The target is the transposase IS30-like HTH domain-containing protein from Paracoccaceae.

Target sequence: MNSHSGNVELNTIKVHRTSLTHEEAILVWRLRQRGDKQHIIAAKLGVNPGRVADVLTGKTHKNACQISTR

Starting nanobody binder, numbered sequentially along its chain: QVQLVESGGGLVQAGGSLRLSCAASGATLRPVLMTWFRQAPGKEREFVAAVFIDDGATTYLPSVKGRFTISRDNAKNTVYLQMSSLKPEDTAVYYCGGLWWSTGGGGQVYRYWGQGTQVTVSS

Predicted starting complex, target first:
Amino acid sequence: MNSHSGNVELNTIKVHRTSLTHEEAILVWRLRQRGDKQHIIAAKLGVNPGRVADVLTGKTHKNACQISTR
Amino acid sequence: QVQLVESGGGLVQAGGSLRLSCAASGATLRPVLMTWFRQAPGKEREFVAAVFIDDGATTYLPSVKGRFTISRDNAKNTVYLQMSSLKPEDTAVYYCGGLWWSTGGGGQVYRYWGQGTQVTVSS
């Protein structure tokens, strides 16, 4: 049973995030380091998996992986 | 609805220091991470620093690493940016922002940011 809003055309991707912000890319790396797979990260952020892959391969947001654990 | 209020900006000589504060209010959501951005006239907004609220892990723009420190006080819902060794190129409006998980679930994050505080570094 899907409890999402009924006024959305689910097959029409008008909503979209054309790019990640840098803070979202930082979260991508944090979630990856915690073990999430790319498609799970994309679902958690509500973005296309290609945007997540671009971050994780270093094509975008190159400094986002430098998270200090203290 | 989250509201973010920045303070602590001002005019300072090159080599000087300032401490910015960002107080968060108005929401029951817990932030995932809090961030500072800056925007100089005619330039795009630029990430400066972020801190994860759960464990305090941080990341910085390389040009400010070693000069700026982001920190948090979870009891006060406040994040700080301690800026040292300031340079004229650090002149900008500084914005606090962050990411919060949706209370409804489903994997969405919400982005909020404040109105900004001016930092001007004279040579």
């Amino acid at each position: 049973m899907n409890s999402h809003s009924g006024n959305v055309e689910l097959n029409t991707i008008k909503v979209h995030r054309t790019s990640l912000t840098h803070e979202e890319a930082i979260l991508v790396w944090r979630l990856r380091q915690r073990g999430d797979k790319q498609h799970i990260i994309a679902a958690k952020l509500g973005v296309n998996p290609g945007r997540v892959a671009d971050v994780l391969t270093g094509k975008t947001h190159k400094n986002a992986c430098q998270i200090s654990t203290r | 609805q989250v509201q973010l209020v920045e303070s602590g900006g001002g005019l300072v000589q090159a080599g000087g220091s300032l401490r910015l504060s960002c107080a968060a209010s108005g929401a029951t959501l817990r932030p995932v991470l809090m961030t500072w951005f800056r925007q100089a006239p005619g330039k795009e907004r630029e990430f400066v620093a972020a801190v994860f609220i759960d464990d305090g892990a941080t990341t910085y723009l390389p040009s400010v690493k070693g000069r700026f420190t982001i920190s948090r006080d979870n009891a006060k819902n406040t994040v700080y940016l301690q800026m040292s060794s300031l340079k004229p190129e650090d002149t900008a409006v500084y914005y606090c922002g962050g990411l919060w998980w949706s209370t409804g679930g489903g994997g969405q994050v919400y982005r909020y940011w404040g109105q900004g505080t001016q930092v001007t570094v004279s040579s």

All structures and binding outcomes here are computed, not measured.

Where does the binder variant T59Q/L99D/G106Y land relative to the baseline, which for now is the starting design? Far below it in predicted binding. Binder T59 in CDR2 rests on target I26 and hydrogen-bonds to the Q66 backbone, while L99 in CDR3 lies against target E23, E24 and L27. Binder G106 has no stable partner. The variant cannot be placed reliably on the target. Putting an aspartate beside two glutamates is a plausible cause, though the three substitutions cannot be separated.

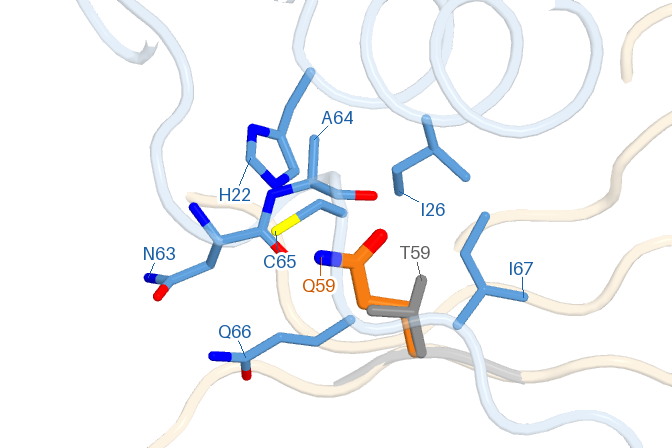
T59Q overlaid on the baseline pose, with the old side chain gray, the new one orange and target residues, including I26, Q66 and I67, blue. In every panel, a dashed line is a polar contact in that particular model; a bond that most other predictions lack is treated as absent in the text.

Is the Q108R/V109T variant a poorer binder than the baseline? No, it is predicted to be a better one, and it becomes the baseline. In CDR3, position 108 grazes target K44 both before and after, while T109 trades valine's packing on target L27 and L45 for light contact with E24 and L27. The binder also shifts: its D55 gains a salt bridge to target R34 and its A57 meets target T69, although its D54 loses target R30. The benefit may lie in this repositioning.

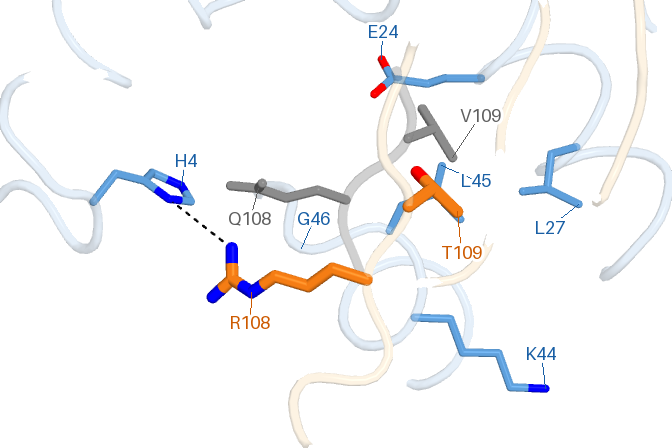
Q108R/V109T with target E24, L27, K44 and L45.

Will D55G/G104R/R108E let the binder engage the target more strongly? No, far less strongly, according to the prediction. Binder D55 in CDR2 forms salt bridges with target R30 and R34, which glycine cannot do. In CDR3, G104 has no lasting contact and R108 only brushes target K44. No dependable binding mode emerges for the variant. Removing the aspartate is the likeliest reason, but the charge changes in CDR3 could contribute.

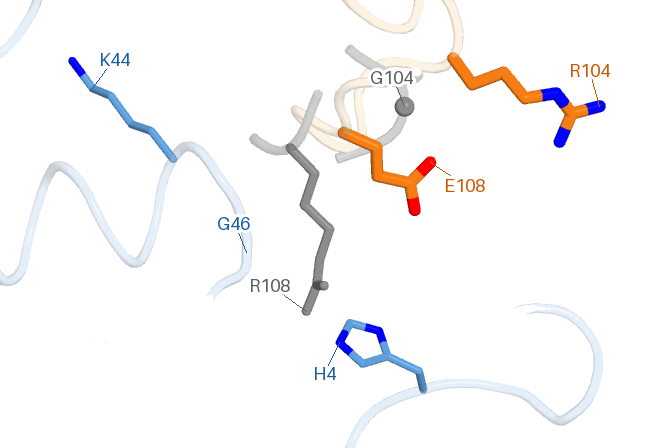
G104R/R108E overlaid on the baseline pose, with target H4, K44 and G46.

Is the D54G variant likely to gain or lose affinity? Likely to lose a great deal. Binder D54 in CDR2 pairs with target R34, and with glycine there the complex has no convincing structure. This step isolates one substitution, so position 54 itself matters. The lost charge pair is the simplest explanation, and glycine may also loosen the loop.

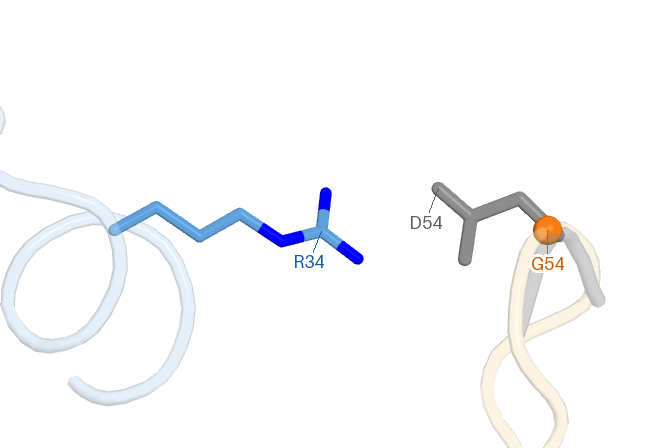
D54G overlaid on the baseline pose, with target R34.

Relative to the baseline, would T58I/R108Q be expected to raise or lower binding? Lower it sharply, most likely. Binder T58 in CDR2 makes a backbone-to-backbone hydrogen bond with target S68, and binder R108 skims target K44. The variant's placement is uncertain, and these contacts do not explain so large a drop, since isoleucine could in principle make the same backbone bond.

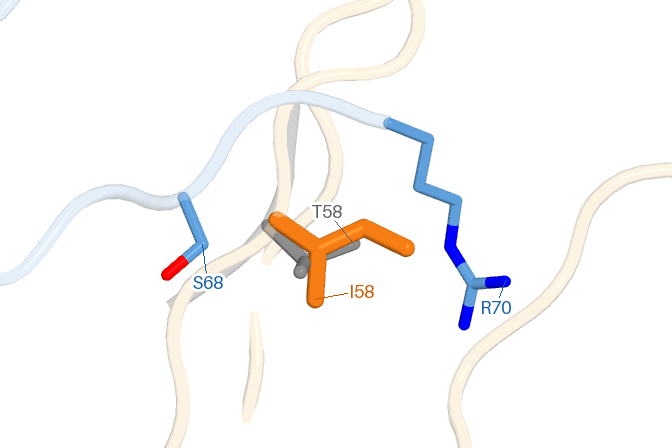
T58I overlaid on the baseline pose, with target S68 and R70.

Is it fair to say that the G107P variant outperforms the baseline? Yes, it is predicted to bind better, and the substitution is kept. Binder G107 in CDR3 lightly touches target A43, K44 and L45, whereas proline makes no persistent contact, so the gain is not explained by new packing. Proline restricts the backbone and may hold the loop in a shape suited to binding.

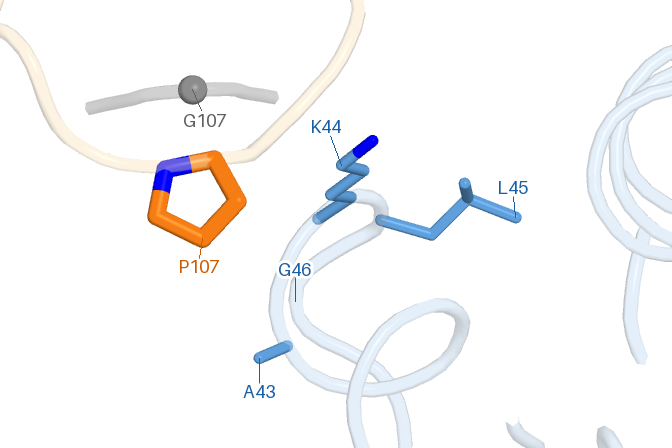
G107P with target A43, K44, L45 and G46.

Where does A57R/T59V/R111E land relative to the baseline? Far below it in modelled binding. Binder A57 sits close to target R30, T59 lies on target I26 and I67 while bonding to the Q66 backbone, and R111 in CDR3 contacts target T21 and pairs with E23. The variant yields no trustworthy complex. Charge repulsion is possible at two sites, with arginine arriving near target R30 and glutamate near target E23, and valine also lacks threonine's hydroxyl.

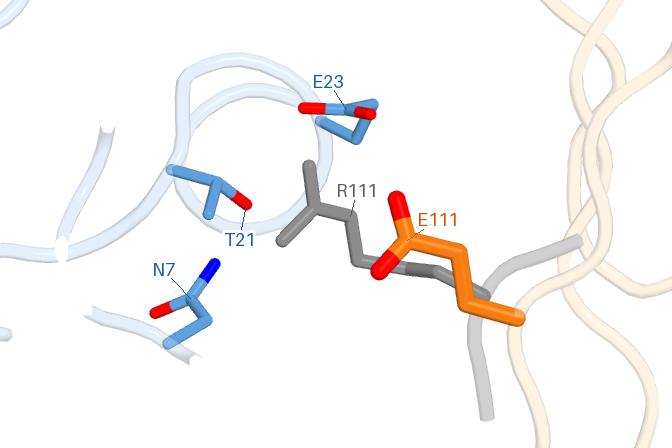
R111E overlaid on the baseline pose, with target N7, T21 and E23.

Is the D54Y/T59Y/R111T variant a poorer binder than the baseline? Yes, it is predicted to be much poorer. The substitutions remove the charges that pair with target R34 and E23, and put a large ring where binder T59 fits against target I26 and I67. The new contacts cannot be assigned with confidence. Given the D54G result, losing that aspartate may be enough, so this step says little about position 111.

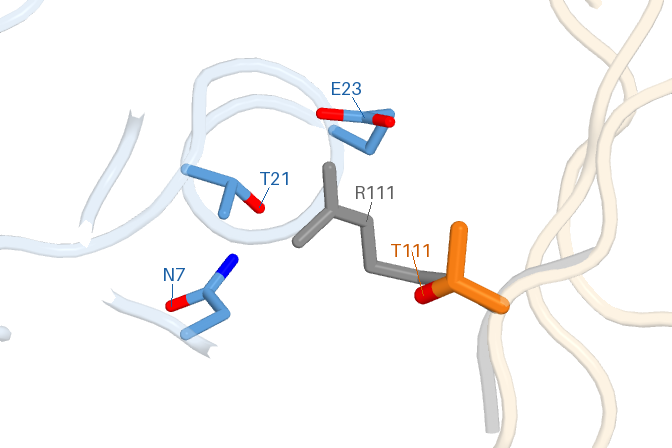
R111T overlaid on the baseline pose, with target N7, T21 and E23.

Will D54E/G56S/R108S let the binder engage the target more strongly? No, less strongly in the prediction. Binder E54 keeps the salt bridge to target R34, S56 loses glycine's faint contact with target R70, and S108 only grazes target N11, K44 and L45, where arginine packed against L45. Binder W101 also leaves L45. New contacts from binder L33 to target E23 and from binder W113 to target V8 and E9 do not compensate, which suggests that covering L45 is valuable.

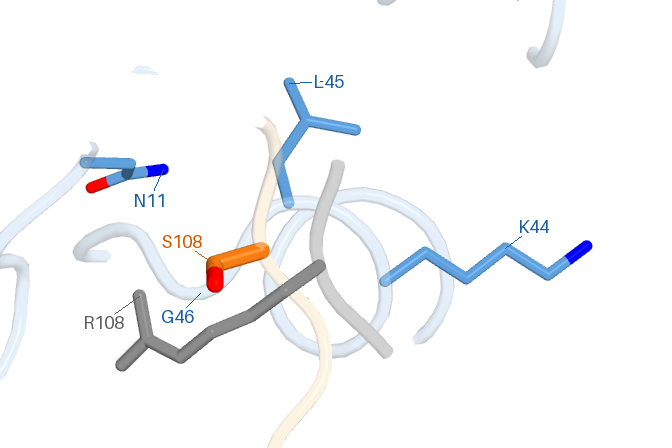
R108S with target N11, K44, L45 and G46.

Is L33R/G56Y/T58V likely to gain or lose affinity? Likely to lose it heavily. Binder L33 in CDR1 is at the edge of target E23, binder G56 just reaches target R70, and binder T58 bonds to target S68 through the backbone. Although arginine near E23 looks attractive, the variant finds no reliable fit. Crowding from the larger side chains or loss of the threonine hydroxyl could be responsible.

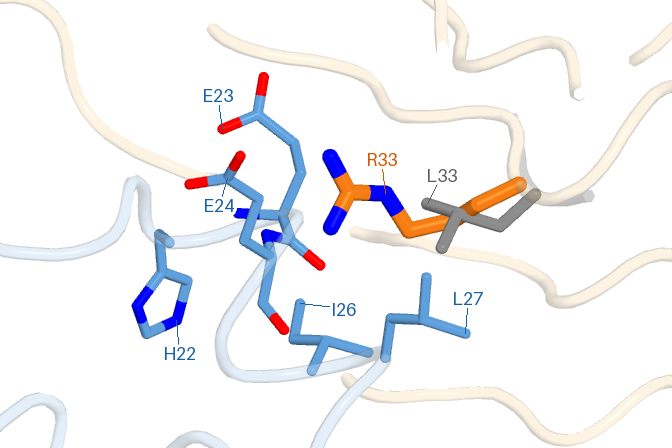
L33R overlaid on the baseline pose, with target E23, I26 and L27.

Would T35L be expected to raise or lower binding relative to the baseline? Neither; it would likely leave binding about unchanged, and the baseline keeps T35. This CDR1 threonine scarcely reaches target E23, while leucine settles against it and binder L99 gains contact with target L27. The extra packing brings no evident benefit, perhaps because a nonpolar side chain offers a glutamate little.

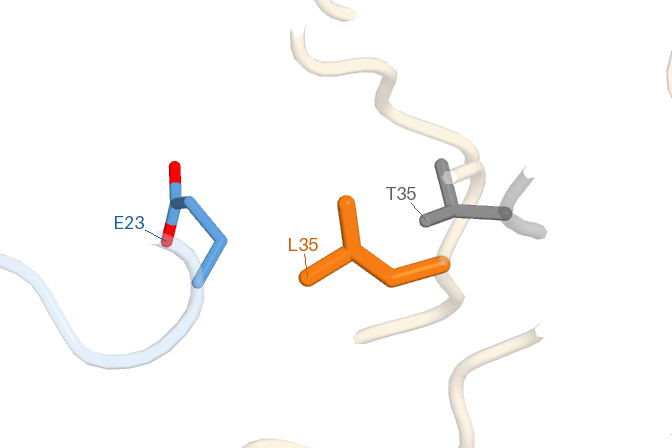
T35L with target E23.

Does the T109F variant outperform the baseline? No, it is predicted to bind less well. Binder T109 only brushes target E24, whereas phenylalanine presses against target N11, E24 and L45, and binder L33 gains contact with target E23. However, binder V32 and W101 both lose their packing against target L27. The ring seems to win its own contacts at the expense of a more useful hydrophobic cluster.

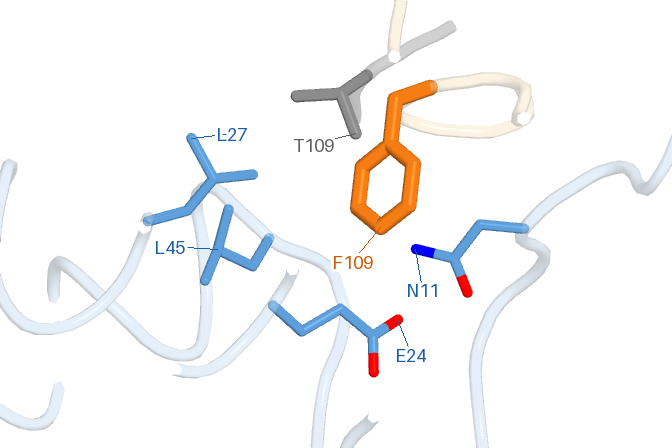
T109F with target N11, E24, L27 and L45.

Where does T103L/Y110K/R111S land relative to the baseline? Above it in predicted binding, and all three CDR3 substitutions are carried forward. Positions 103 and 110 have no consistent target contact before or after. At 111, a hydrogen bond to target E23 replaces arginine's salt bridge to E23 and its packing against T21. The binder moves, so that its L99 meets target L27 and its R108 forms a backbone-to-backbone hydrogen bond with target L45, while its F37 and W101 release target E23 and K44, respectively. The smaller serine may permit this rearrangement, though it is not tested alone.

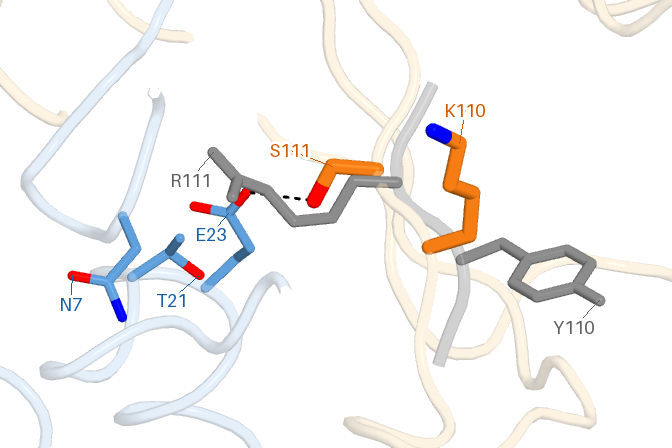
Y110K/R111S with target N7, T21 and E23.

Is the F52T/R108G/T109L variant a poorer binder than the baseline? Yes, far poorer as modelled. Binder F52 in CDR2 spans target I26, L27, R30 and I67, a largely hydrophobic patch that threonine is probably too small to cover. Binder R108 lies along target L45 and G46, bonding to the L45 backbone, and binder T109 hydrogen-bonds to target E24, which a leucine side chain cannot do. The variant has no well-defined position on the target, and any of these changes could be the cause.

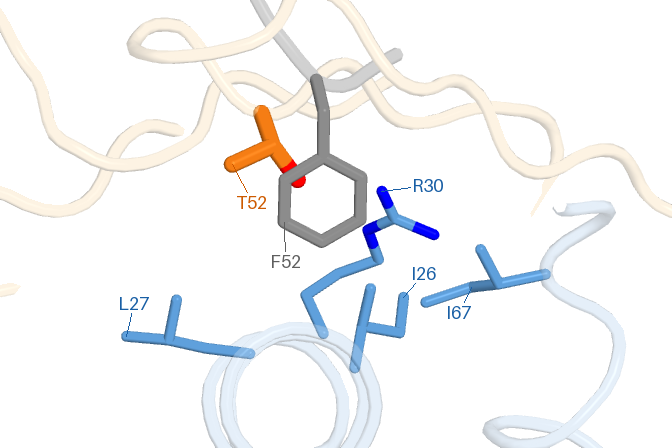
F52T with target I26, L27, R30 and I67.

Will D55E/T109R let the binder engage the target more strongly? No, it is expected to bind much more weakly. Binder D55 bridges target R30 and R34, but E55 keeps only R30. Binder R109 replaces threonine's hydrogen bond to target E24 with a salt bridge, packs against E24 and L45, and bonds to the L45 backbone. Binder T35 and F37 gain contact with target E23, while binder L33, A57 and L99 lose target I26, R30 and E23, respectively. The longer side chains may disturb the overall fit more than their new bonds repay.

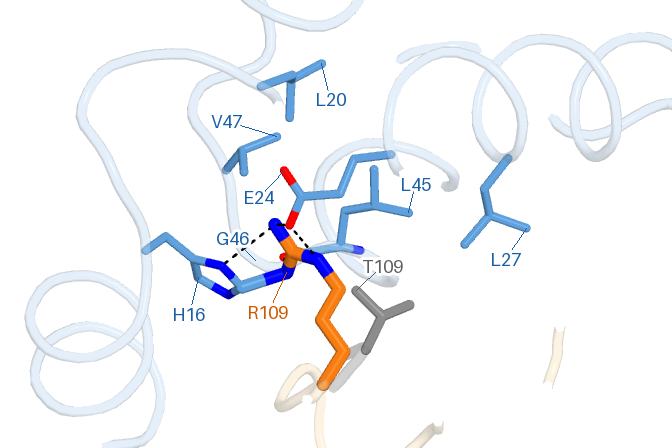
T109R with target E24, L27, L45 and G46.

Is P31L/T59S/G106L likely to gain or lose affinity? Likely to gain it, and this variant becomes the baseline. Position 31 in CDR1 has no regular partner in either form. Binder S59 preserves the hydrogen bond to the target Q66 backbone but gives up threonine's packing against I26 and I67, and binder L33 also leaves I26. In CDR3, L106 rests against target G46, which glycine only skimmed. That contact may supply the gain, but no substitution is isolated.

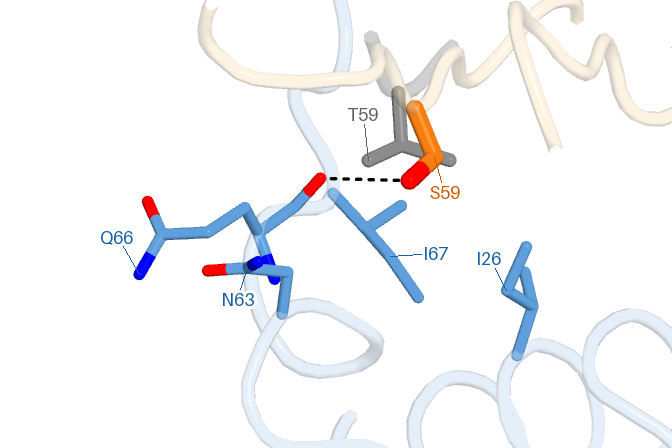
T59S with target I26, N63, Q66 and I67.

Relative to the baseline, would A57S/S59T/P107G be expected to raise or lower binding? Lower it greatly, most likely. Binder S57 swaps alanine's packing against target R30 for a hydrogen bond, binder T59 regains target I26 and I67, and binder D54 and W101 pick up target R30 and K44. In CDR3, P107 lightly touches target E24, L45, G46 and V47, whereas glycine brushes only L45, and binder L106 and R108 both lose their packing against G46. Together with the earlier G107P result, this suggests that a more flexible loop accounts for part of the loss.

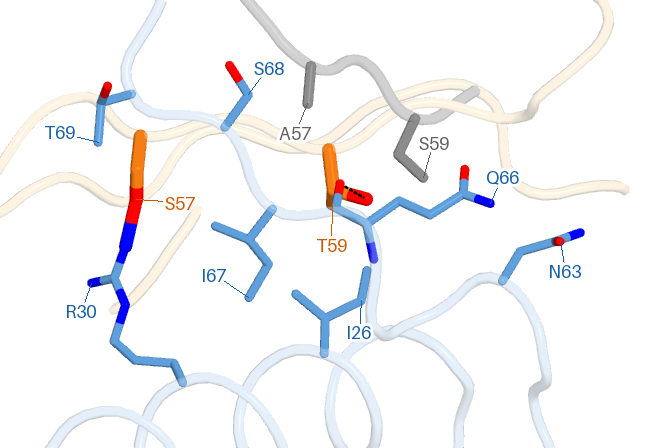
A57S/S59T with target I26, R30, Q66 and I67.

The best design overall carries P31L/T59S/T103L/G106L/G107P/Q108R/V109T/Y110K/R111S. It is predicted to bind far better than the starting design, with a confidently modelled interface.

Final sequence: QVQLVESGGGLVQAGGSLRLSCAASGATLRLVLMTWFRQAPGKEREFVAAVFIDDGATSYLPSVKGRFTISRDNAKNTVYLQMSSLKPEDTAVYYCGGLWWSLGGLPRTKSYWGQGTQVTVSS

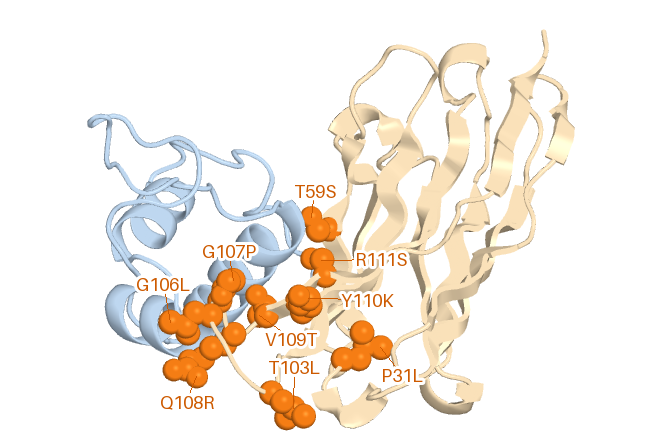
The whole final complex, with the target pale blue, the binder pale orange and side chains that differ from the start as orange spheres.

The predictions favor a binder that covers the target's hydrophobic helical surface and matches the charges around it. In the best design, large nonpolar side chains provide the cover: binder F47 and F52 lie on target I26, binder V32, F52, L99 and W101 surround target L27, and W101 also reaches target L45. In CDR2, aspartates at 54 and 55 are favored opposite target R30 and R34, with the most direct evidence for D54. Beside them, the preferred arrangement has a small A57 against target R30, T58 paired with the target S68 backbone, and a small hydroxyl side chain at 59 bonded to the target Q66 backbone.

In CDR3, the predictions favor proline at 107, flanked by L106 and R108 against the target's L45 and G46 segment, and short hydroxyl side chains at 109 and 111 to hydrogen-bond with target E24 and E23. Apart from the proline, these residues arrive in combinations, so their individual worth is less certain. The predictions disfavor glycine at 54 and a bulky ring at 109. On the weaker evidence of combined substitutions, they also argue against other large residues at 109, removing or lengthening the CDR2 aspartates, shrinking F52, replacing T58 or R108, and placing acids opposite target E23 and E24. Added contacts alone do not ensure better predicted binding, especially when they displace existing packing against target L27.